User: The only cysteine in this target, a bacterial cellobiose-specific IIA component of the PTS system, sits in a helix at the site an antibody Fv is modelled against.

Target: MEEENYTVAFQLITSAGTARSSALMAIEAAREFDFVGAENNMKEASEAICEAHRIQTEMLQQEAAGKPIVLNIILVHAQDHLTMAIETTKNAEEFIHIYKMLKKVTDKLGIENIVED

Starting Fv: VH: DVQLQESGPSLVKPSQTLSLTCSVTGDSDTFGFWSWIRKFPGNRLEYMGYVFNKYYGYYNPSLKSRISITRDTSKNQYYLDLNSVTTEDTATYYCANWNFDYWGQGTLVTVSA VL: DIVLTQSPATLSVTPGNSVSLSCRASQSVSSHLHWYQQKSHESPRLLIKAASVLVSGIPSRFSGSGSGTDFTLSINSVETEDFGMYFCQQDYSKLTTFGGGTKLEIK

This is the structural model for those sequences.
């Protein structure tokens, strides 16, 4: 019982960490106009967030069924990681949009490295 | 309060693509899990799949070669496309949120020549 | 796929009497079993989630019990508005499945 709570928390942290790392890599790929790489990383981030949500939903269902999870600091920390992963993924989508717009502008102007000048 | 409304054609010819829209209003699910479910004549319910975001969703393996579920976040709309339909796809189609506590009213789609 | 078998297929009851509806899973679904009511020409309505948790706004005459493979929906003192179809649904597996339904009808 107590050991299962730590396992769930570590699973949440792992899934959230994967999601956040993938979202950051999507931004990095989009910065280089690698939009296929950005989309692949966003798919991985999204899948990891879905897995974390499934784990969280199971905990909520157990609590509603009268089998509450014993709250501990590691589980609270895991929830913080999930929230950060969700927000990082949302921000990454906005950055990808911005870099797609930038690519269109630089293509129309025939320039490549606007920052290096 | 969340409200869901299905829309689309009520009659589709065999071999065509069935396309439906789910419009969502009110408070929405924070994670954006939106499902499609259908009820056949004879009251059998079948889960079709869900969309999470534009990058990820899940499809019932029995439909995976024919189904696409997508979303337009700016319109708060969710779409079902089912390719190559037959008369066996005649059913009432529902959209629902991730834990199925909110359902649309359902739309009957008949597949007939 | 996890198969949910509901019994009986049809249950005739006089209003005021109590009934129990059965749902049996082909393998354990833990407490991930939910109950729905569907009246003619309406959408399904969630009654019980997680085997035993009554949804807000659902009359207290409805209750659920069970875990693993055997689940029961109970209706204490059936009212005329309770007639219709009842479905169980599991979301323990990635592929959600529904039972075949039990029709509750007036005797």
């Amino acid at each position: 019982m107590e050991e299962e709570n730590y396992t769930v928390a570590f699973q949440l942290i792992t899934s959230a960490g994967t999601a956040r790392s993938s979202a950051l890599m999507a931004i990095e790929a989009a910065r280089e106009f690698d939009f296929v790489g950005a989309e692949n990383n966003m798919k991985e981030a999204s899948e990891a967030i879905c897995e974390a949500h499934r784990i969280q939903t199971e905990m909520l269902q157990q609590e509603a069924a009268g089998k509450p999870i014993v709250l501990n600091i590691i589980l609270v920390h895991a929830q913080d990681h999930l929230t950060m992963a969700i927000e990082t993924t949302k921000n990454a989508e906005e950055f990808i949009h911005i870099y797609k717009m930038l690519k269109k502008v630089t293509d129309k102007l025939g320039i490549e490295n606007i920052v290096e000048d | 309060d969340v409200q869901l409304q299905e829309s689309g054609p009520s009659l589709v010819k065999p071999s065509q693509t069935l396309s439906l829209t789910c419009s969502v209003t009110g408070d929405s699910d924070t994670f954006g899990f939106w499902s499609w479910i259908r009820k056949f004549p004879g009251n059998r319910l079948e889960y079709m799949g869900y969309v999470f975001n534009k990058y990820y969703g899940y499809y019932n393996p029995s439909l995976k070669s024919r189904i696409s579920i997508t979303r337009d976040t700016s319109k708060n709309q969710y779409y079902l496309d089912l390719n190559s339909v037959t008369t066996e796809d005649t059913a009432t189609y529902y959209c629902a949120n991730w834990n199925f506590d909110y359902w649309g009213q359902g739309t009957l789609v008949t597949v007939s020549a | 796929d996890i198969v949910l078998t509901q019994s009986p297929a049809t249950l005739s009851v006089t209003p005021g009497n109590s009934v129990s509806l059965s749902c049996r899973a082909s393998q354990s679904v833990s407490s991930h079993l939910h109950w729905y009511q569907q009246k003619s020409h309406e959408s399904p309505r969630l009654l019980i989630k997680a085997a035993s948790v009554l949804v807000s706004g659902i009359p207290s005459r409805f209750s659920g019990s069970g875990s693993g493979t055997d689940f029961t929906l109970s209706i204490n003192s059936v009212e005329t508005e309770d007639f219709g179809m009842y479905f169980c649904q599991q979301d323990y597996s990635k592929l959600t499945t529904f039972g075949g339904g039990t029709k509750l009808e007036i005797k």

How should I read the comparisons?

Advisor: All structures and binding outcomes here are computed, not measured. Each variant is made from, and compared with, the best design so far, called the baseline. HC and LC mark the antibody's heavy and light chains, each numbered sequentially; residues without either label are the target's.

User: Does HC F31I + HC N53E + HC Y56F make this a better binder?

Advisor: No, a far worse one is predicted, with no reliable pose. In the baseline, HC F31 in CDR-H1 rests against H53 and I86. In CDR-H2, HC N53 hydrogen-bonds to S46, and HC Y56 covers S46, E47 and C50. Losing a ring, an amide and a hydroxyl together leaves the cause open.

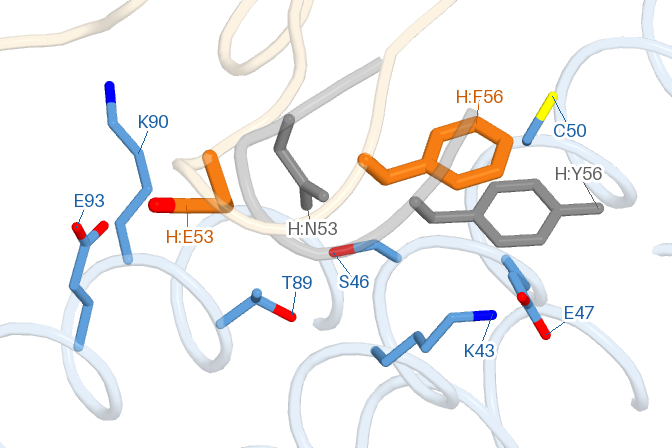
HC Y56F and HC N53E near S46, E47 and C50, with old side chains gray, new ones orange and target residues blue. These views use one predicted model apiece and draw its polar contacts as dashes; the discussion ignores those that don't recur across predictions.

User: If HC K54S + HC Y55K + LC D91W were made, would binding suffer?

Advisor: Yes, predicted binding suffers badly, and the pose becomes uncertain. HC K54 normally forms a salt bridge with E93, which serine cannot, and HC Y55 lies against E39, M42 and E93. LC D91 in CDR-L3 only grazes Q61, so tryptophan might crowd it.

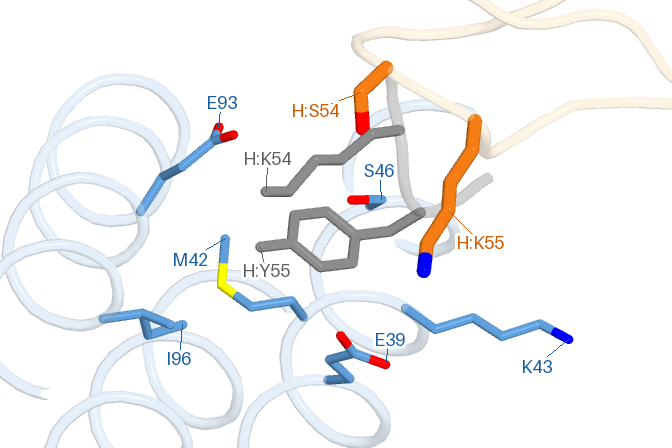
HC Y55K and HC K54S, overlaid on the baseline pose near E39, M42 and E93.

User: Does HC N53G cost us anything in binding?

Advisor: Yes, a great deal of predicted binding is lost, along with a dependable pose. Glycine removes the side chain of the residue that hydrogen-bonds to S46 and may loosen CDR-H2 as well.

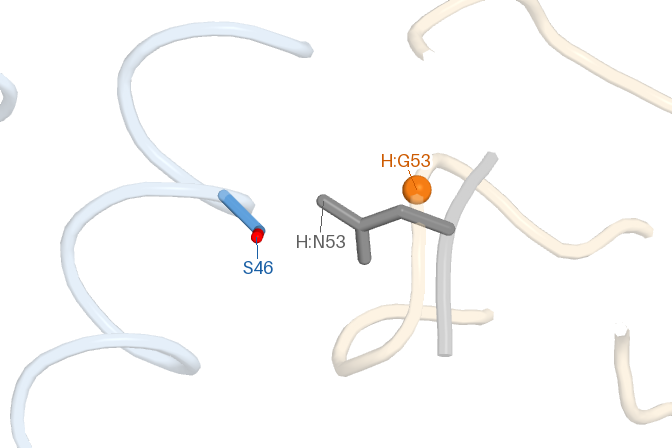
HC N53G beside S46.

User: Would the HC Y55L variant outcompete the baseline?

Advisor: No, it is expected to lose by a wide margin and cannot be placed with confidence. Leucine could suit M42, but lacks tyrosine's flat ring and its hydroxyl for the surroundings of E39 and E93. Hydrophobicity alone seems insufficient.

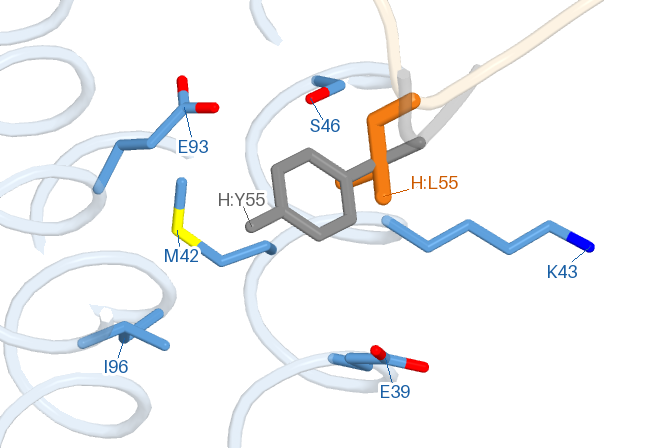
HC Y55L, overlaid on the baseline pose near E39, M42 and E93.

User: Does HC Y55E make a better binder?

Advisor: No, a much worse one by prediction, with an unsettled pose. It replaces the ring over M42 with a negative charge near E39 and E93, so repulsion may compound the lost packing.

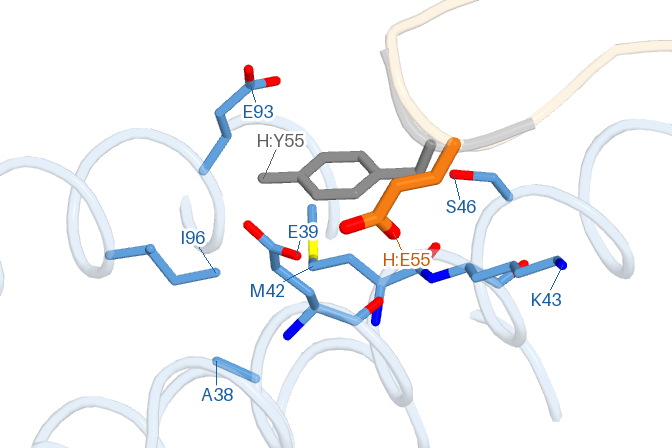
HC Y55E, overlaid on the baseline pose near E39, M42 and E93.

User: With HC F31Y + HC F33W + HC F52N, would binding suffer?

Advisor: Yes, severely in the prediction, which finds no trustworthy pose. These phenylalanines form a nonpolar patch: HC F31 against H53 and I86, HC F33 against C50 and H53, and HC F52 against S46, I49 and C50. Enlarging two while making the third small and polar may spoil the fit.

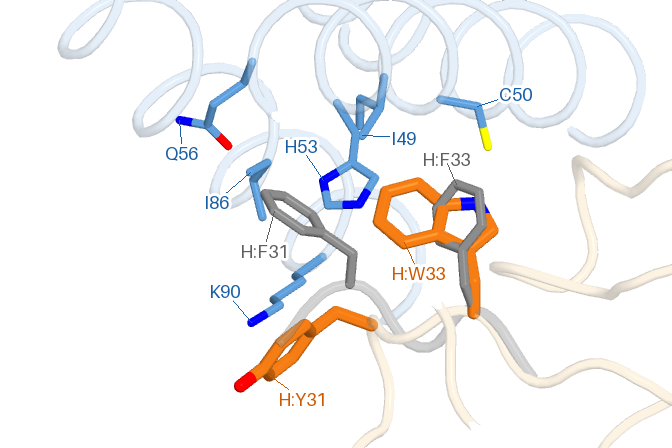
HC F31Y and HC F33W, overlaid on the baseline pose near C50, H53 and I86.

User: Does HC K54V + HC Y56R + LC V53E cost any binding?

Advisor: Yes, the computed loss is large, and the placement is unreliable. The edits remove the charge paired with E93 and the ring over S46, E47 and C50. They also put an acid where LC V53, in CDR-L2, meets the nonpolar A64 and A65. Any of these could contribute.

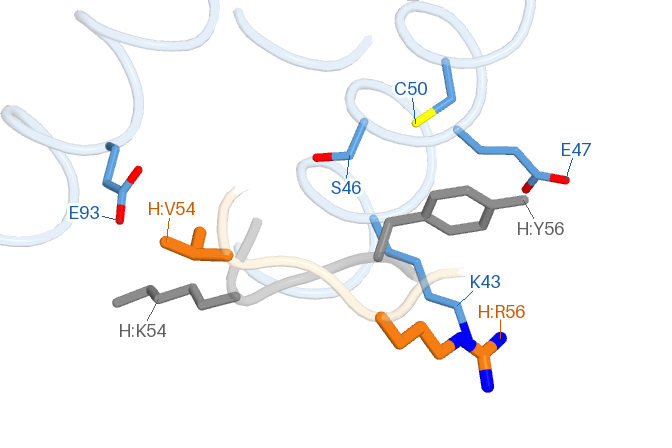
HC Y56R and HC K54V, overlaid on the baseline pose near E47, C50 and E93.

User: Would HC N53T outcompete the baseline?

Advisor: No, it is predicted to lose, though less heavily than glycine, and its pose is also doubtful. Threonine can hydrogen-bond, but is shorter and branched, so the link to S46 may depend on asparagine's reach and shape.

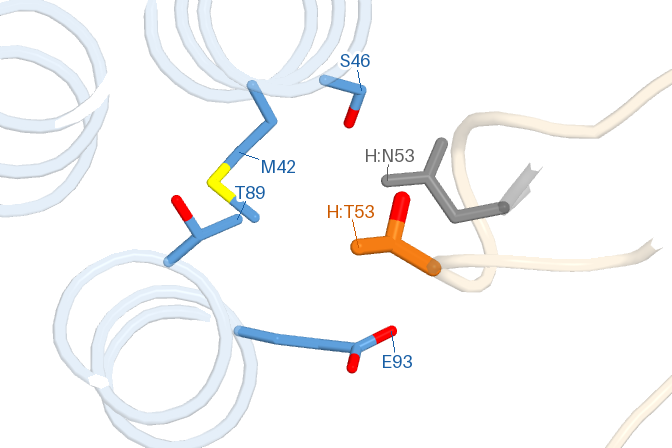
HC N53T near M42, S46 and E93.

User: Does HC Y55N improve this binder?

Advisor: No, it is modelled as far worse, without a convincing pose. Asparagine is polar and neutral, but probably too small to span E39, M42 and E93. Taken with leucine and glutamate, this suggests that tyrosine's broad ring matters.

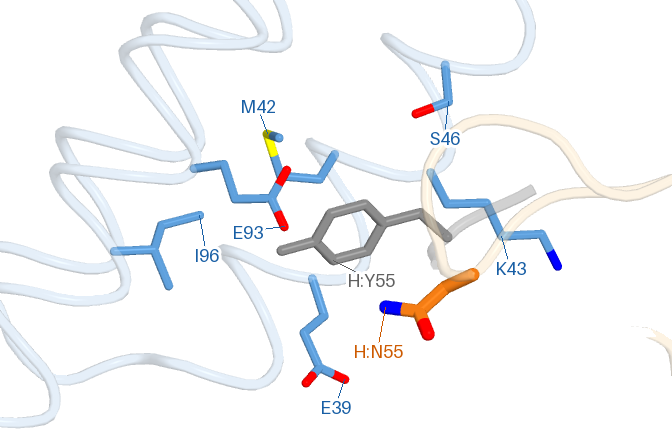
HC Y55N, overlaid on the baseline pose near E39, M42 and E93.

User: If HC F31L + HC F52W + HC Y55L were made, would binding suffer?

Advisor: Yes, predicted binding falls sharply, and the pose is unresolved. HC Y55L does that alone, so we learn little about a smaller side chain against H53 and I86, or a bulkier ring against I49 and C50.

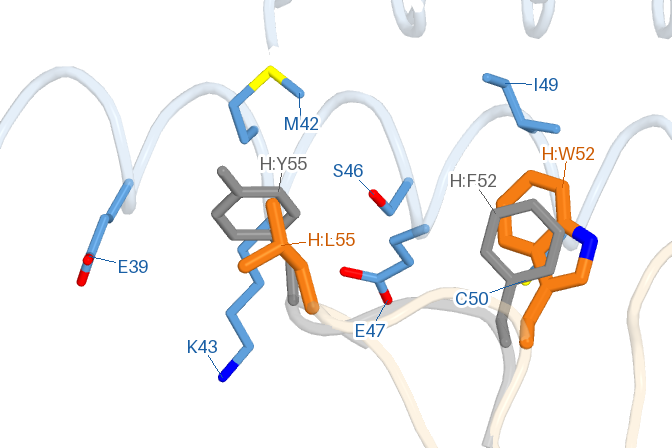
HC F52W and HC Y55L, overlaid on the baseline pose near M42, I49 and C50.

User: Is there a binding cost to HC F31L + HC F33G + HC F52R?

Advisor: Yes, a heavy predicted cost, with no clear docking position. All three rings around I49, C50 and H53 go. Glycine probably leaves a gap, and arginine brings charge to a largely nonpolar patch.

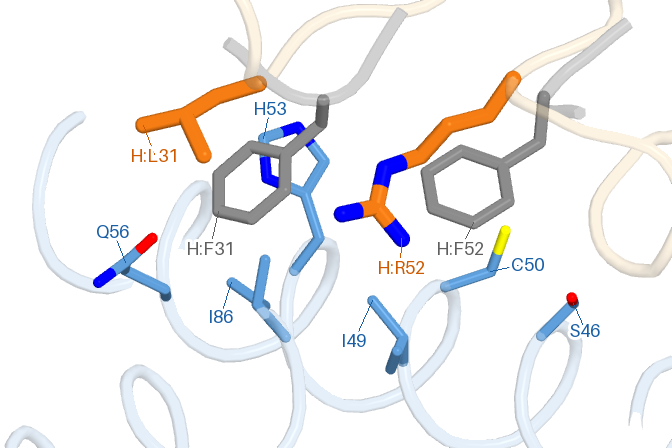
HC F52R and HC F31L, overlaid on the baseline pose near I49, C50 and H53.

User: Would HC Y50R + HC Y55F + HC Y56F outcompete the baseline?

Advisor: No, it is expected to fall far behind, and its pose is uncertain. HC Y50 in CDR-H2 only brushes C50, but arginine there could disturb its aromatic neighbours. The other edits keep their rings and drop hydroxyls near E39, E93 and E47; their share cannot be separated.

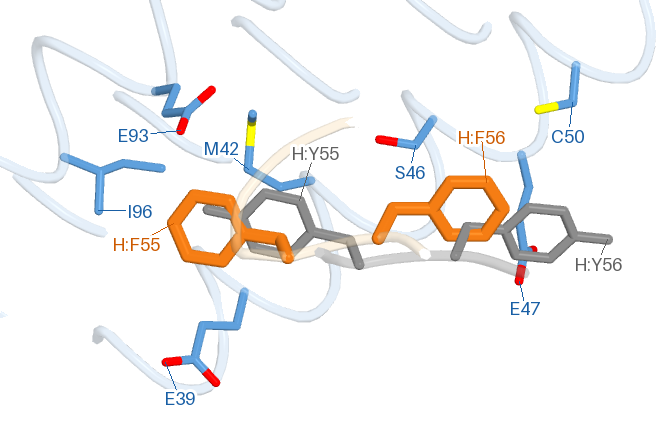
HC Y55F and HC Y56F near M42, E47, C50 and E93.

User: Does HC W98E make a better binder?

Advisor: Yes, a far better one is predicted, and it becomes the baseline. In CDR-H3, tryptophan simply leans on H53 and T57. Glutamate stays against H53 and hydrogen-bonds to both, suggesting that this polar spot prefers an acceptor to a large ring. Nearby, HC F31 gains contact with I49, while HC F52 loses S46.

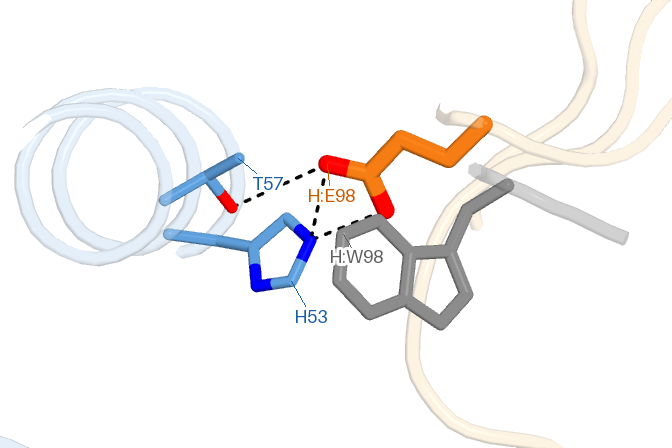
HC W98E beside H53 and T57.

User: If LC S31V + LC L54R + LC Y92K were made, would binding suffer?

Advisor: No, predicted binding actually improves, and all three edits are carried forward. None of the old residues holds a steady target contact. Now LC V31 in CDR-L1 nestles against Q62 and A65, although LC V53 loses A65. LC K92 in CDR-L3 forms a salt bridge with E58 and a backbone hydrogen bond with R54. LC R54 in CDR-L2 still has no lasting contact. The added packing and charge pairing are plausible causes, but neither is isolated.

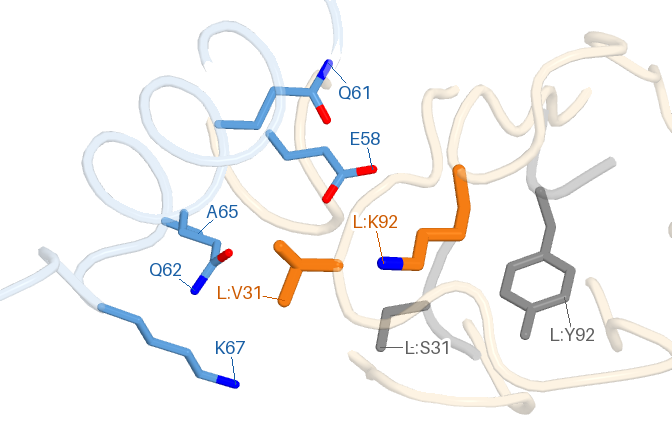
LC S31V and LC Y92K near E58, Q62 and A65.

User: Does HC F52R + HC N53M + HC E98Y cost us binding?

Advisor: Yes, much is lost in the prediction, including a reliable pose. Arginine replaces the ring over I49 and C50, methionine lacks the amide suited to S46, and tyrosine removes the carboxylate beside H53. The last two alter positions that single edits already show to be sensitive.

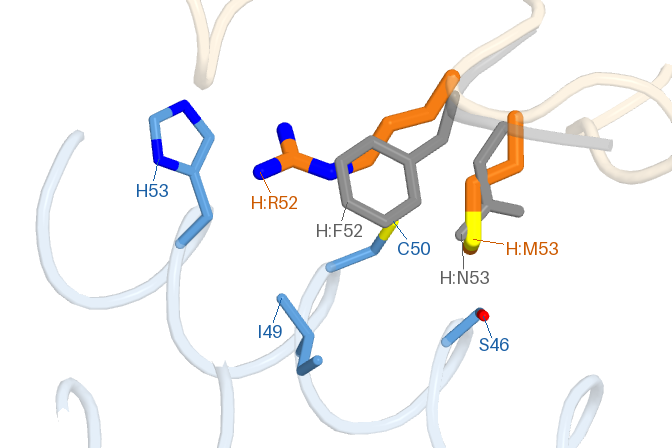
HC F52R and HC N53M, overlaid on the baseline pose near S46, I49 and C50.

User: Would HC F33N + HC Y55T + LC S52Y outcompete the baseline?

Advisor: No, it is predicted to lose badly. HC N33 only skims C50 and H53, where phenylalanine sits firmly. HC T55 hydrogen-bonds to S46 but gives up tyrosine's contacts with E39, M42, K43 and E93, and the salt bridge from HC K54 to E93 disappears. LC Y52 in CDR-L2 settles against A65, which serine hardly reaches, but the new contacts apparently cannot make up for the losses.

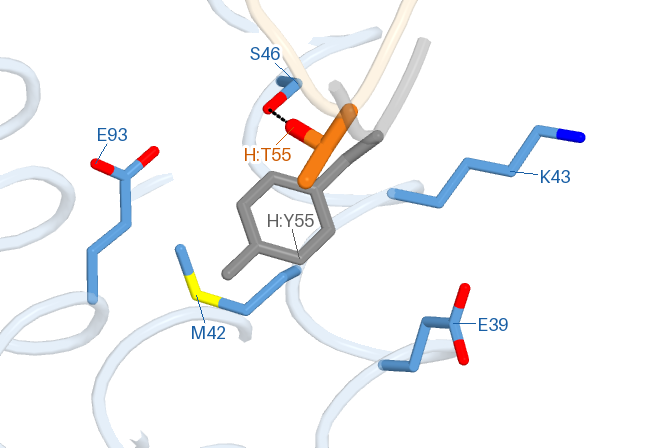
HC Y55T near M42, S46 and E93.

User: Does HC F31Y + HC F33P + HC E98D make a better binder?

Advisor: No, a worse one is predicted. HC D98 preserves glutamate's hydrogen bond and packing with H53. However, HC Y31 keeps I49 and I86 while losing H53, and HC P33 leaves C50 and scarcely meets H53. Thinner cover over that helix may explain the decline, despite a new hydrogen bond from LC H34 to Q61.

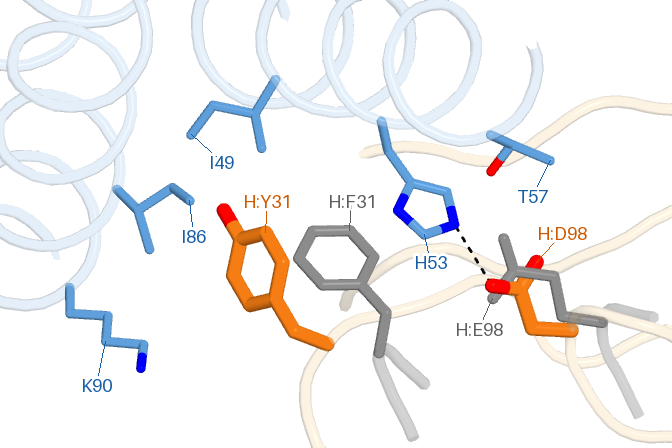
HC F31Y and HC E98D near I49, H53 and I86.

User: With HC G32R + HC G57A + LC H32M, would binding suffer?

Advisor: No, it is predicted to improve, and this variant becomes the baseline. In CDR-L1, methionine keeps histidine's packing against E58 and Q61 but loses its hydrogen bond to Q61. HC positions 32 and 57 have no steady target contact before or after. HC F31 shifts from I49 and H53 to K90, HC Y50 closes on C50, and LC K92 lies against E58. These contacts do not clearly explain the gain; replacing glycines might stiffen CDR-H1 and CDR-H2.

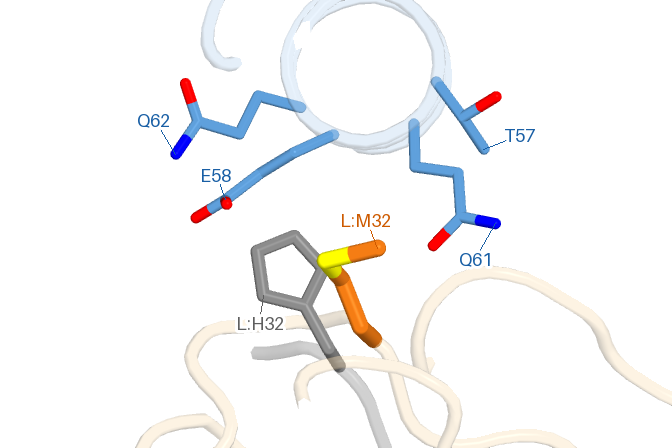
LC H32M near E58 and Q61.

User: Which design is best overall, and what does this target want?

Advisor: The best carries HC G32R + HC G57A + HC W98E + LC S31V + LC H32M + LC L54R + LC Y92K. It is predicted to bind far better than the start, with a confidently modelled interface.

Final Fv: VH: DVQLQESGPSLVKPSQTLSLTCSVTGDSDTFRFWSWIRKFPGNRLEYMGYVFNKYYAYYNPSLKSRISITRDTSKNQYYLDLNSVTTEDTATYYCANENFDYWGQGTLVTVSA VL: DIVLTQSPATLSVTPGNSVSLSCRASQSVSVMLHWYQQKSHESPRLLIKAASVRVSGIPSRFSGSGSGTDFTLSINSVETEDFGMYFCQQDKSKLTTFGGGTKLEIK

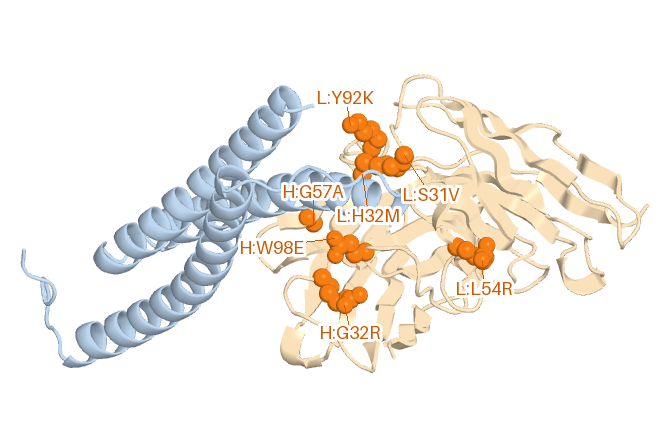
The final complex, with the target pale blue, the binder pale orange and side chains that differ from the start as orange spheres.

The predictions favor an aromatic core around C50, made of HC F33, F52 and Y56, with HC F31 reaching I86 and K90. Those positions change only in combinations, so the evidence is firmer for tyrosine at HC 55, against E39 and M42, and asparagine at HC 53, bonded to S46. They also favor glutamate over tryptophan at HC 98, although its bonds to H53 and T57 are not among the final model's contacts.

Around that core, the favored design pairs lysines with target acids: HC K54 with E93, LC K92 with E58 and LC K94 with E47. LC V31, M32, A50 and V53 supply nonpolar side chains along the stretch from E58 to A65, and LC D91 hydrogen-bonds to Q61. The predictions argue against removing the ring at HC 55, shortening HC N53, or remodelling several of the rings around C50 at once.